Engineer: The target is a DUF4254 domain-containing protein from Nocardia, possibly just one domain of it, and the binder is a 72-residue minibinder.

The target sequence is MRVTLPSRDRLLEACTGSTPITHPVLRAARDLAHLHRQRREATTEIHEIDCARADLIHTIDCWVAANMPQPFGAAYMNSESVGMIIDRIAQYCIEAHTTLTESTTEPDRHFLWQRLAELTLAYTDLAIELTAGLRKLPSCTYRHPTTSGRAP

The starting binder is EDEDEDEDEDGYSARQRKILKKAARKAGIDPNQSAKELLKALIEYLKEHPDSPEGTIYVMVKIIDVLAEAAN

Folding the sequences together gives this model.
Amino acid sequence: MRVTLPSRDRLLEACTGSTPITHPVLRAARDLAHLHRQRREATTEIHEIDCARADLIHTIDCWVAANMPQPFGAAYMNSESVGMIIDRIAQYCIEAHTTLTESTTEPDRHFLWQRLAELTLAYTDLAIELTAGLRKLPSCTYRHPTTSGRAP
Amino acid sequence: EDEDEDEDEDGYSARQRKILKKAARKAGIDPNQSAKELLKALIEYLKEHPDSPEGTIYVMVKIIDVLAEAAN
């Protein structure tokens, strides 16, 4: 039995809920959402948060490479990886959720919720195309170089 | 029928209104309101339930469904 990418609904649940999660991509999405919440409140440690996000993005992309079909040779190349898209979904989830607890104008709230919705639609389309072998992804080979990983 | 072409004066289709009415019933909100009023009421429902029981996640997903359909 094949393992599949999580649905949009499951991603949204993972980013906003507290239910135990067994799917590796959903666990990474939950952890990304926690990191984005921390990032909004942080006055220090931004670099550590961003490094942790990069690790989670890489984890998602490795899972996709291992579990999704190889694309056909004529498949269209996507500009972003699945991990990058899920990271943005997690970010937009936290931003949309923040409009529920902070003073936010109606147009600003509508904009933030709408862009989350548009991104989840794009994710759904990508997941369908990946499952069918119709989409190529950017390389999963990004590693953690030593160029700037230890600010004071 | 003409769900996507029968927009109300605020730009919501009959299909979008149907989704919002269903979410409103789940949240215990009067479904006999305009789509704009339903969206506002559903947002207020979410503000009152910040610790996200199952019904709150359902409402959030349905708001997102409506907004995704408006995107194109």
């Amino acid at each position: 039995m094949r393992v599949t990418l999580p649905s949009r609904d499951r991603l949204l649940e993972a980013c906003t809920g507290s239910t135990p999660i067994t799917h590796p991509v959903l666990r990474a999405a939950r952890d990304l959402a926690h990191l984005h919440r921390q990032r909004r409140e942080a006055t220090t440690e931004i670099h550590e948060i961003d490094c942790a996000r990069a690790d989670l993005i890489h984890t998602i992309d490795c899972w996709v490479a291992a579990n999704m079909p190889q694309p056909f040779g004529a498949a269209y190349m996507n500009s972003e990886s699945v991990g990058m898209i899920i990271d943005r979904i997690a970010q937009y989830c936290i931003e949309a959720h923040t409009t529920l607890t902070e003073s936010t104008t109606e147009p600003d709230r509508h904009f933030l919720w709408q862009r989350l919705a548009e991104l989840t639609l794009a994710y759904t389309d990508l997941a369908i195309e990946l499952t069918a072998g119709l989409r190529k992804l950017p390389s999963c080979t990004y590693r953690h170089p030593t160029t700037s990983g230890r600010a004071p | 029928e003409d769900e996507d072409e029968d927009e109300d004066e605020d730009g919501y289709s009959a299909r979008q209104r149907k989704i919002l009415k269903k979410a409103a019933r789940k949240a215990g909100i009067d479904p006999n309101q305009s789509a704009k009023e339903l969206l506002k009421a559903l947002i207020e429902y979410l503000k009152e339930h910040p610790d996200s029981p199952e019904g709150t996640i359902y409402v959030m997903v349905k708001i997102i469904d409506v907004l995704a359909e408006a995107a194109n």

What is the site like?

Analyst: It is mostly helical. The target's Trp113, Leu12, Leu100, Leu116 and Ala117 offer nonpolar surface, bordered by charged residues such as Arg8, Asp9, Glu13 and Arg109. The binder meets it with its second and third helices. Every structure and binding outcome here is a prediction, with nothing measured.

Engineer: What happens with arginine in place of Leu46, in the binder's second helix?

Analyst: That is computed to be strongly unfavorable. Leu46 rests against the target's Leu100 and Trp113, whereas the mutant has no reliable bound arrangement. A charge is probably hard to accommodate on that greasy patch, so leucine stays.

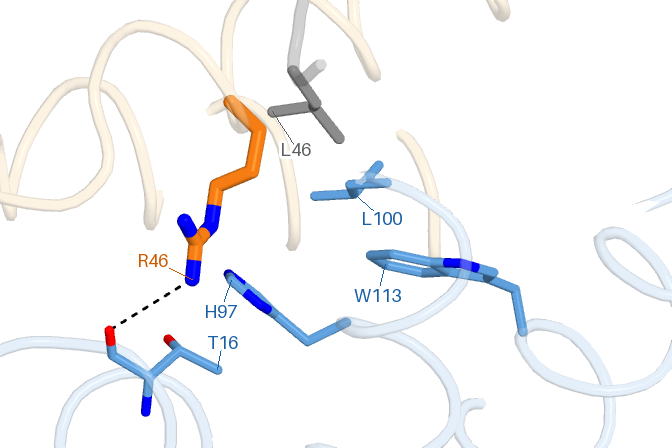
Arginine in place of Leu46, with the old side chain gray, the new one orange, and target residues including Leu100 and Trp113 blue. Each close-up shows one of several predicted models, with close polar atoms joined by dashes; the text goes by what most predictions agree on, which may be fewer bonds.

Engineer: And valine in place of Ile64, in the third helix?

Analyst: The prediction is essentially unchanged. Valine is one carbon smaller but still reaches the target's Leu12, Trp113, Leu116 and Ala117. The starting design remains the running best.

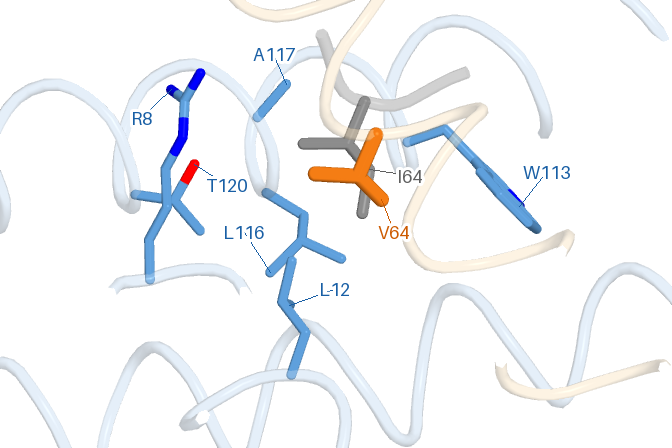
Valine in place of Ile64, beside the target's Leu12, Trp113, Leu116 and Ala117.

Engineer: What about tyrosine in place of Ile29, asparagine in place of Ile63 and isoleucine in place of Leu67?

Analyst: Together they are expected to hurt badly, and are dropped. Ile63 and Leu67 both lie against the target's Trp113, while Ile29, in a loop, has no lasting contact. The mutant cannot be placed with confidence. Polar asparagine beside the ring is a plausible cause, but the mutations are not separated.

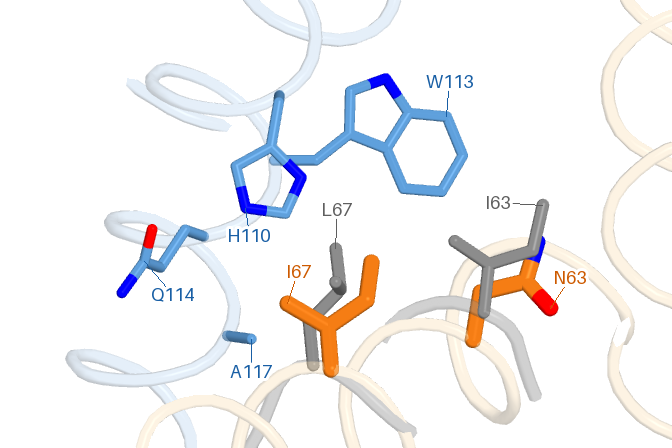
Isoleucine in place of Leu67 and asparagine in place of Ile63, near the target's Trp113 and Gln114.

Engineer: How does lysine in place of Val61 fare?

Analyst: It is computed to be favorable, and becomes the running best. Valine, on the third helix, touches the target's Asp9 and Leu12. Lysine gives up Leu12, keeps Asp9 and forms a salt bridge with Glu13. A long, positive side chain seems to suit this acidic edge.

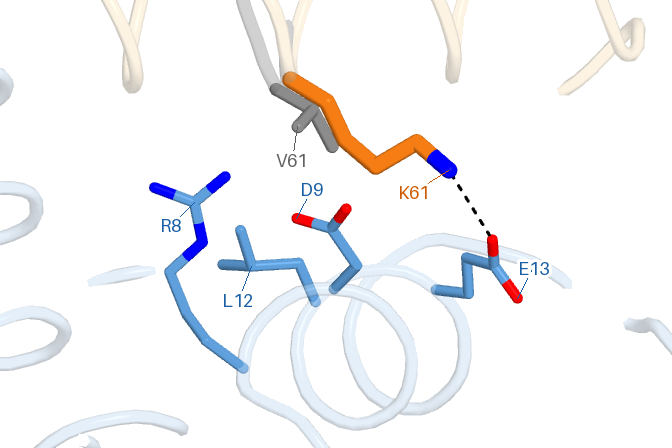
Lysine in place of Val61, with the target's Asp9, Leu12 and Glu13.

Engineer: Suppose we add aspartate in place of Ile63, glutamate in place of Ile64 and phenylalanine in place of Leu67.

Analyst: That mutant is expected to hurt severely. All the original residues touch the target's Trp113, and Leu67 also makes a backbone hydrogen bond to its Gln114. No dependable complex emerges afterward. Burying acids against nonpolar surface is likely costly, though no single mutation can be blamed.

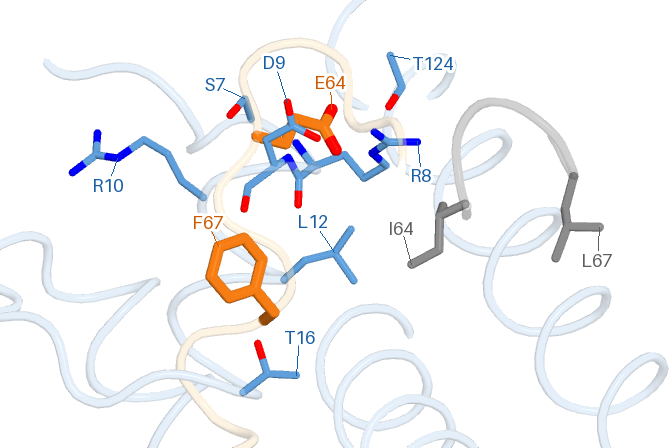
Phenylalanine in place of Leu67 and glutamate in place of Ile64, laid onto the earlier design's pose, with target residues including Arg8, Asp9 and Leu12.

Engineer: What does leucine in place of Ile64 do?

Analyst: It is expected to help, and joins Lys61 in the running best. Its target partners are still Leu12, Trp113, Leu116 and Ala117, so the contacts don't explain the gain. Leucine branches farther from the backbone and generally suits helices better, which may contribute.

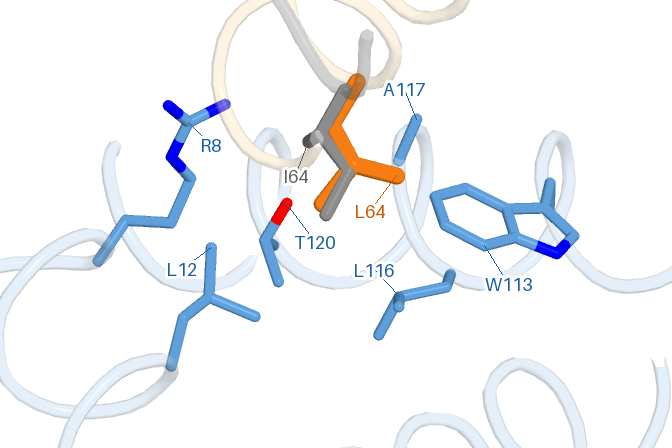
Leucine in place of Ile64, among the target's Leu12, Trp113, Leu116 and Ala117.

Engineer: Consider lysine in place of Ser52, aspartate in place of Met60 and phenylalanine in place of Lys61.

Analyst: The set is computed to be highly unfavorable, and is not kept. Loop residue Ser52 has no regular partner, but Met60 lies against the target's Leu12, Thr16, His97 and Trp113. The mutant's placement is uncertain. Phenylalanine cannot make Lys61's salt bridge, and aspartate brings a short acid toward the tryptophan, so either could matter.

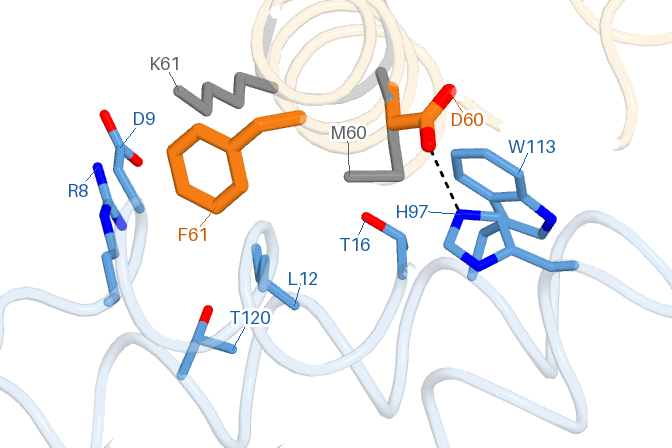
Phenylalanine in place of Lys61 and aspartate in place of Met60, near the target's Asp9, Leu12, Thr16 and Trp113.

Engineer: And phenylalanine in place of Leu46, isoleucine in place of Lys47 and methionine in place of Leu64?

Analyst: These too are expected to hurt greatly. Both leucines touch the target's Trp113, and Lys47 leans on its Leu100, near the like-charged Arg109. The mutant yields no trustworthy binding geometry. All the replacements are hydrophobic, which suggests that shape matters as well as greasiness.

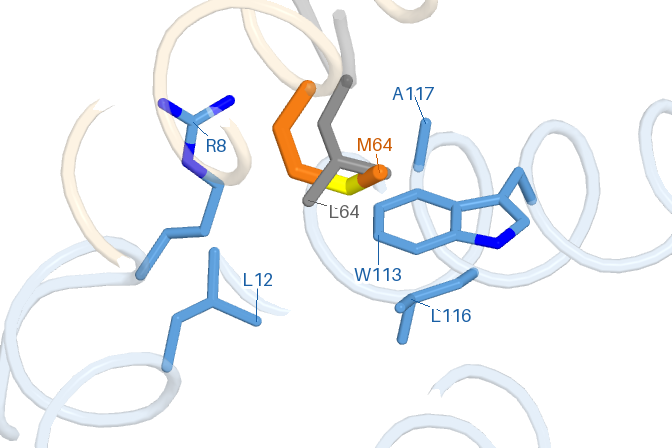
Methionine in place of Leu64, with the target's Leu12, Trp113, Leu116 and Ala117.

Engineer: How about leucine in place of Ile57, phenylalanine in place of Leu67 and glutamine in place of Ala71?

Analyst: The combination is computed to be unfavorable, so the running best stands. Position 57 still touches the target's Glu13, and phenylalanine adds His110 to Trp113 and Gln114. Glutamine, just past the third helix, hydrogen-bonds to the target's Glu118 and reaches Leu121. The added contacts leave the decline unexplained.

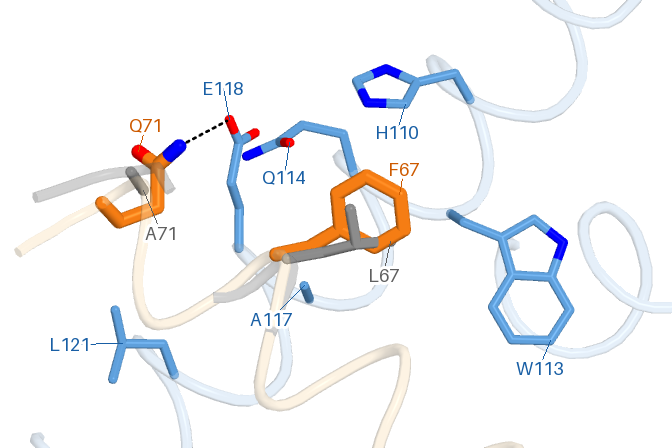
Phenylalanine in place of Leu67 and glutamine in place of Ala71, by the target's His110, Trp113, Glu118 and Leu121.

Engineer: What about asparagine in place of Leu67, alone?

Analyst: A large loss is predicted: it is expected to hurt. Asparagine keeps the target's Gln114 but loses Trp113. The binder's Lys47 also no longer sits near the target's Arg109, yet that relief does not compensate. Leucine's nonpolar cover on the tryptophan appears important, and it stays.

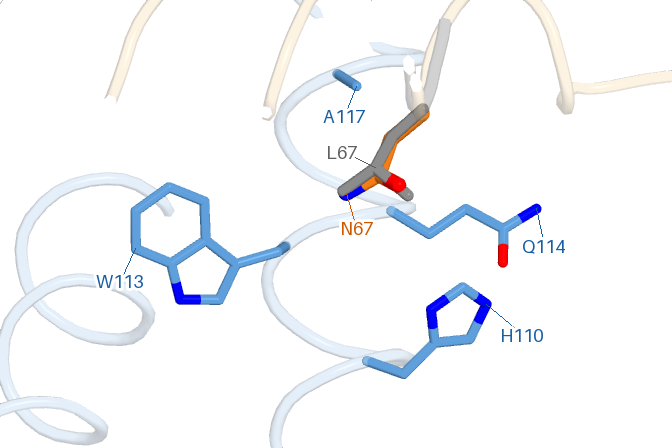
Asparagine in place of Leu67, beside the target's Trp113 and Gln114.

Engineer: Take aspartate in place of Lys40, leucine in place of Pro50 and lysine in place of Met60.

Analyst: This mutant is computed to be favorable, and all its mutations enter the running best. Pro50, in the loop after the second helix, has no stable contact, while leucine reaches the target's Leu100 and Thr101. Lys60 retains only Trp113 of methionine's partners. Lys40 grazes the target's Glu106, and aspartate puts a like charge there. The new loop packing may outweigh those apparent costs, but its share is not isolated.

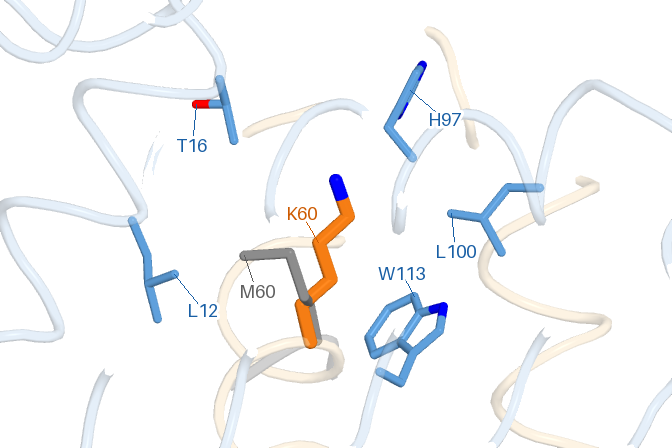
Lysine in place of Met60, with the target's Leu12, Thr16, His97 and Trp113.

Engineer: What comes of tyrosine in place of Leu39, in the second helix?

Analyst: It is computed to be neutral. Leucine has no consistent target contact, and tyrosine only brushes the target's His110, probably too lightly to matter. Leucine remains.

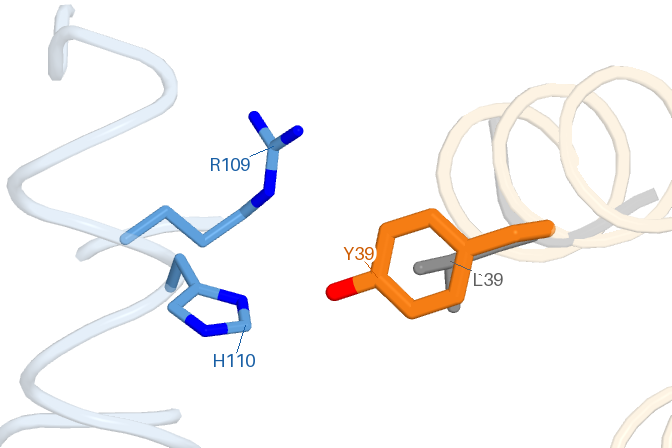
Tyrosine in place of Leu39, near the target's Arg109 and His110.

Engineer: And leucine in place of Gln33, in a loop?

Analyst: That is expected neither to help nor to hurt. Neither side chain stays in touch with the target, so the added hydrophobicity has no partner there. Glutamine is kept.

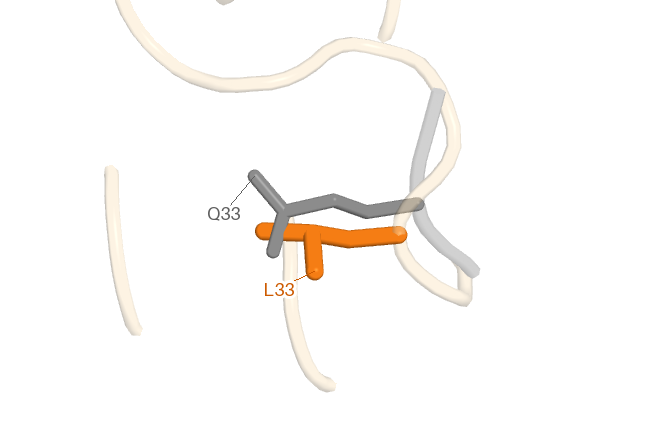
Leucine in place of Gln33, with no target residue close enough to draw.

Engineer: What if isoleucine returns in place of Leu64?

Analyst: The outcome is computed to be about the same, so leucine stays. The target's Leu12, Trp113, Leu116 and Ala117 remain in contact. Leucine's earlier advantage may therefore depend on the surrounding sequence, and should not be read as a firm rule.

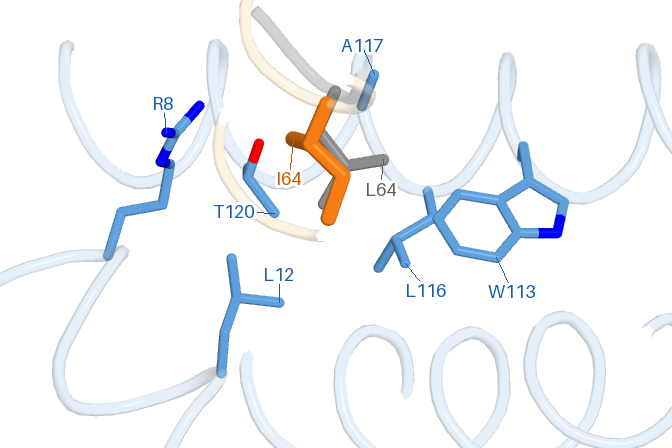
Isoleucine in place of Leu64, against the target's Leu12, Trp113, Leu116 and Ala117.

Engineer: How do tryptophan in place of Asp40, tyrosine in place of Lys60 and glycine in place of Ala68 fare?

Analyst: Jointly they are computed to be very unfavorable, and are discarded. Tryptophan trades the charge repulsion for packing and a hydrogen bond with the target's Glu106, and tyrosine adds Leu12 to Trp113. Alanine sits firmly on the target's Ala117, whereas glycine only skims it and Leu121. Glycine may loosen the third helix, or the rings may fit poorly; the cause is unresolved.

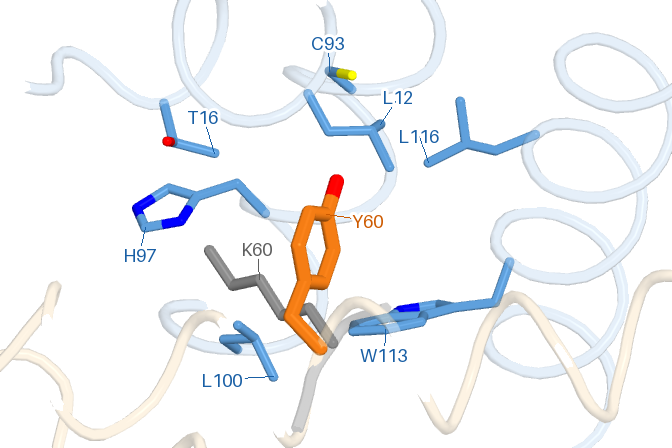
Tyrosine in place of Lys60, with target residues including Leu12, His97 and Trp113.

Engineer: And isoleucine in place of Lys60?

Analyst: No appreciable change is expected, and lysine stays. Both touch the target's Trp113, suggesting that lysine's hydrocarbon stem can do the job and its charge is dispensable.

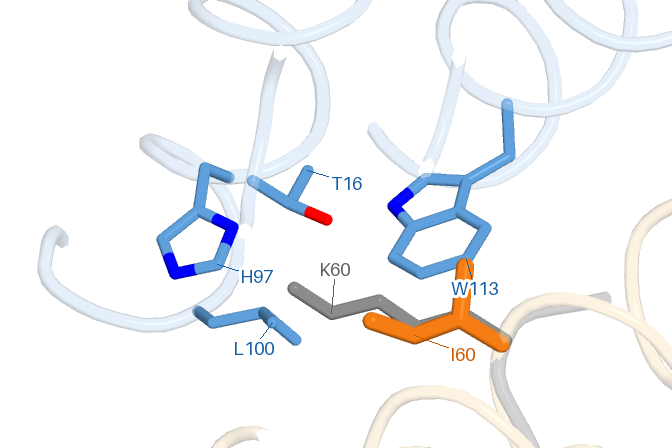
Isoleucine in place of Lys60, near the target's His97, Leu100 and Trp113.

Engineer: Which design is best overall?

Analyst: The one with Asp40, Leu50, Lys60, Lys61 and Leu64. It is computed to be far more favorable than the start, with a confidently predicted interface.

Its sequence is EDEDEDEDEDGYSARQRKILKKAARKAGIDPNQSAKELLDALIEYLKEHLDSPEGTIYVKKKILDVLAEAAN

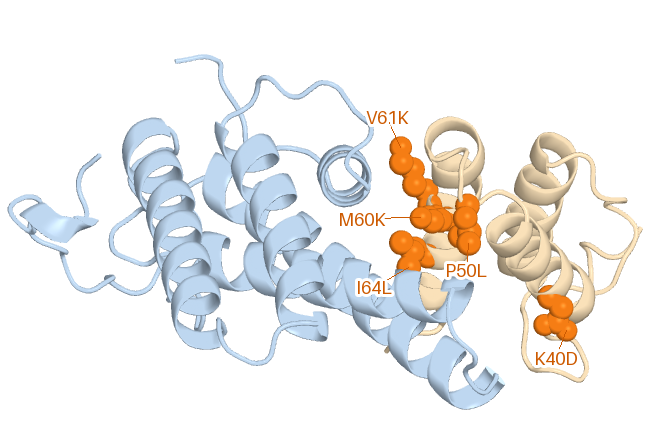
The whole final complex, with the target pale blue, the binder pale orange and side chains that differ from the start as orange spheres.

Engineer: So what does this target want from a binder?

Analyst: The predictions favor aliphatic packing around the target's Trp113, from the binder's Leu46, Ile63, Leu64 and Leu67. Position 64 also accepts isoleucine or valine, and position 60 takes lysine or isoleucine. The favored design keeps Ala68 against the target's Ala117 and extends to its Leu100 and Thr101 through Leu50.

At the rim, they favor a positive residue at binder position 61 for the target's Glu13. The binder's Asp65 and Lys36 also pair with the target's Arg8 and Glu106, though neither is varied.

They argue against arginine at binder position 46 and asparagine at 67. Acids facing the tryptophan, aromatic replacements in the interface's core and glycine at 68 look risky too, though that evidence comes only from combined mutations.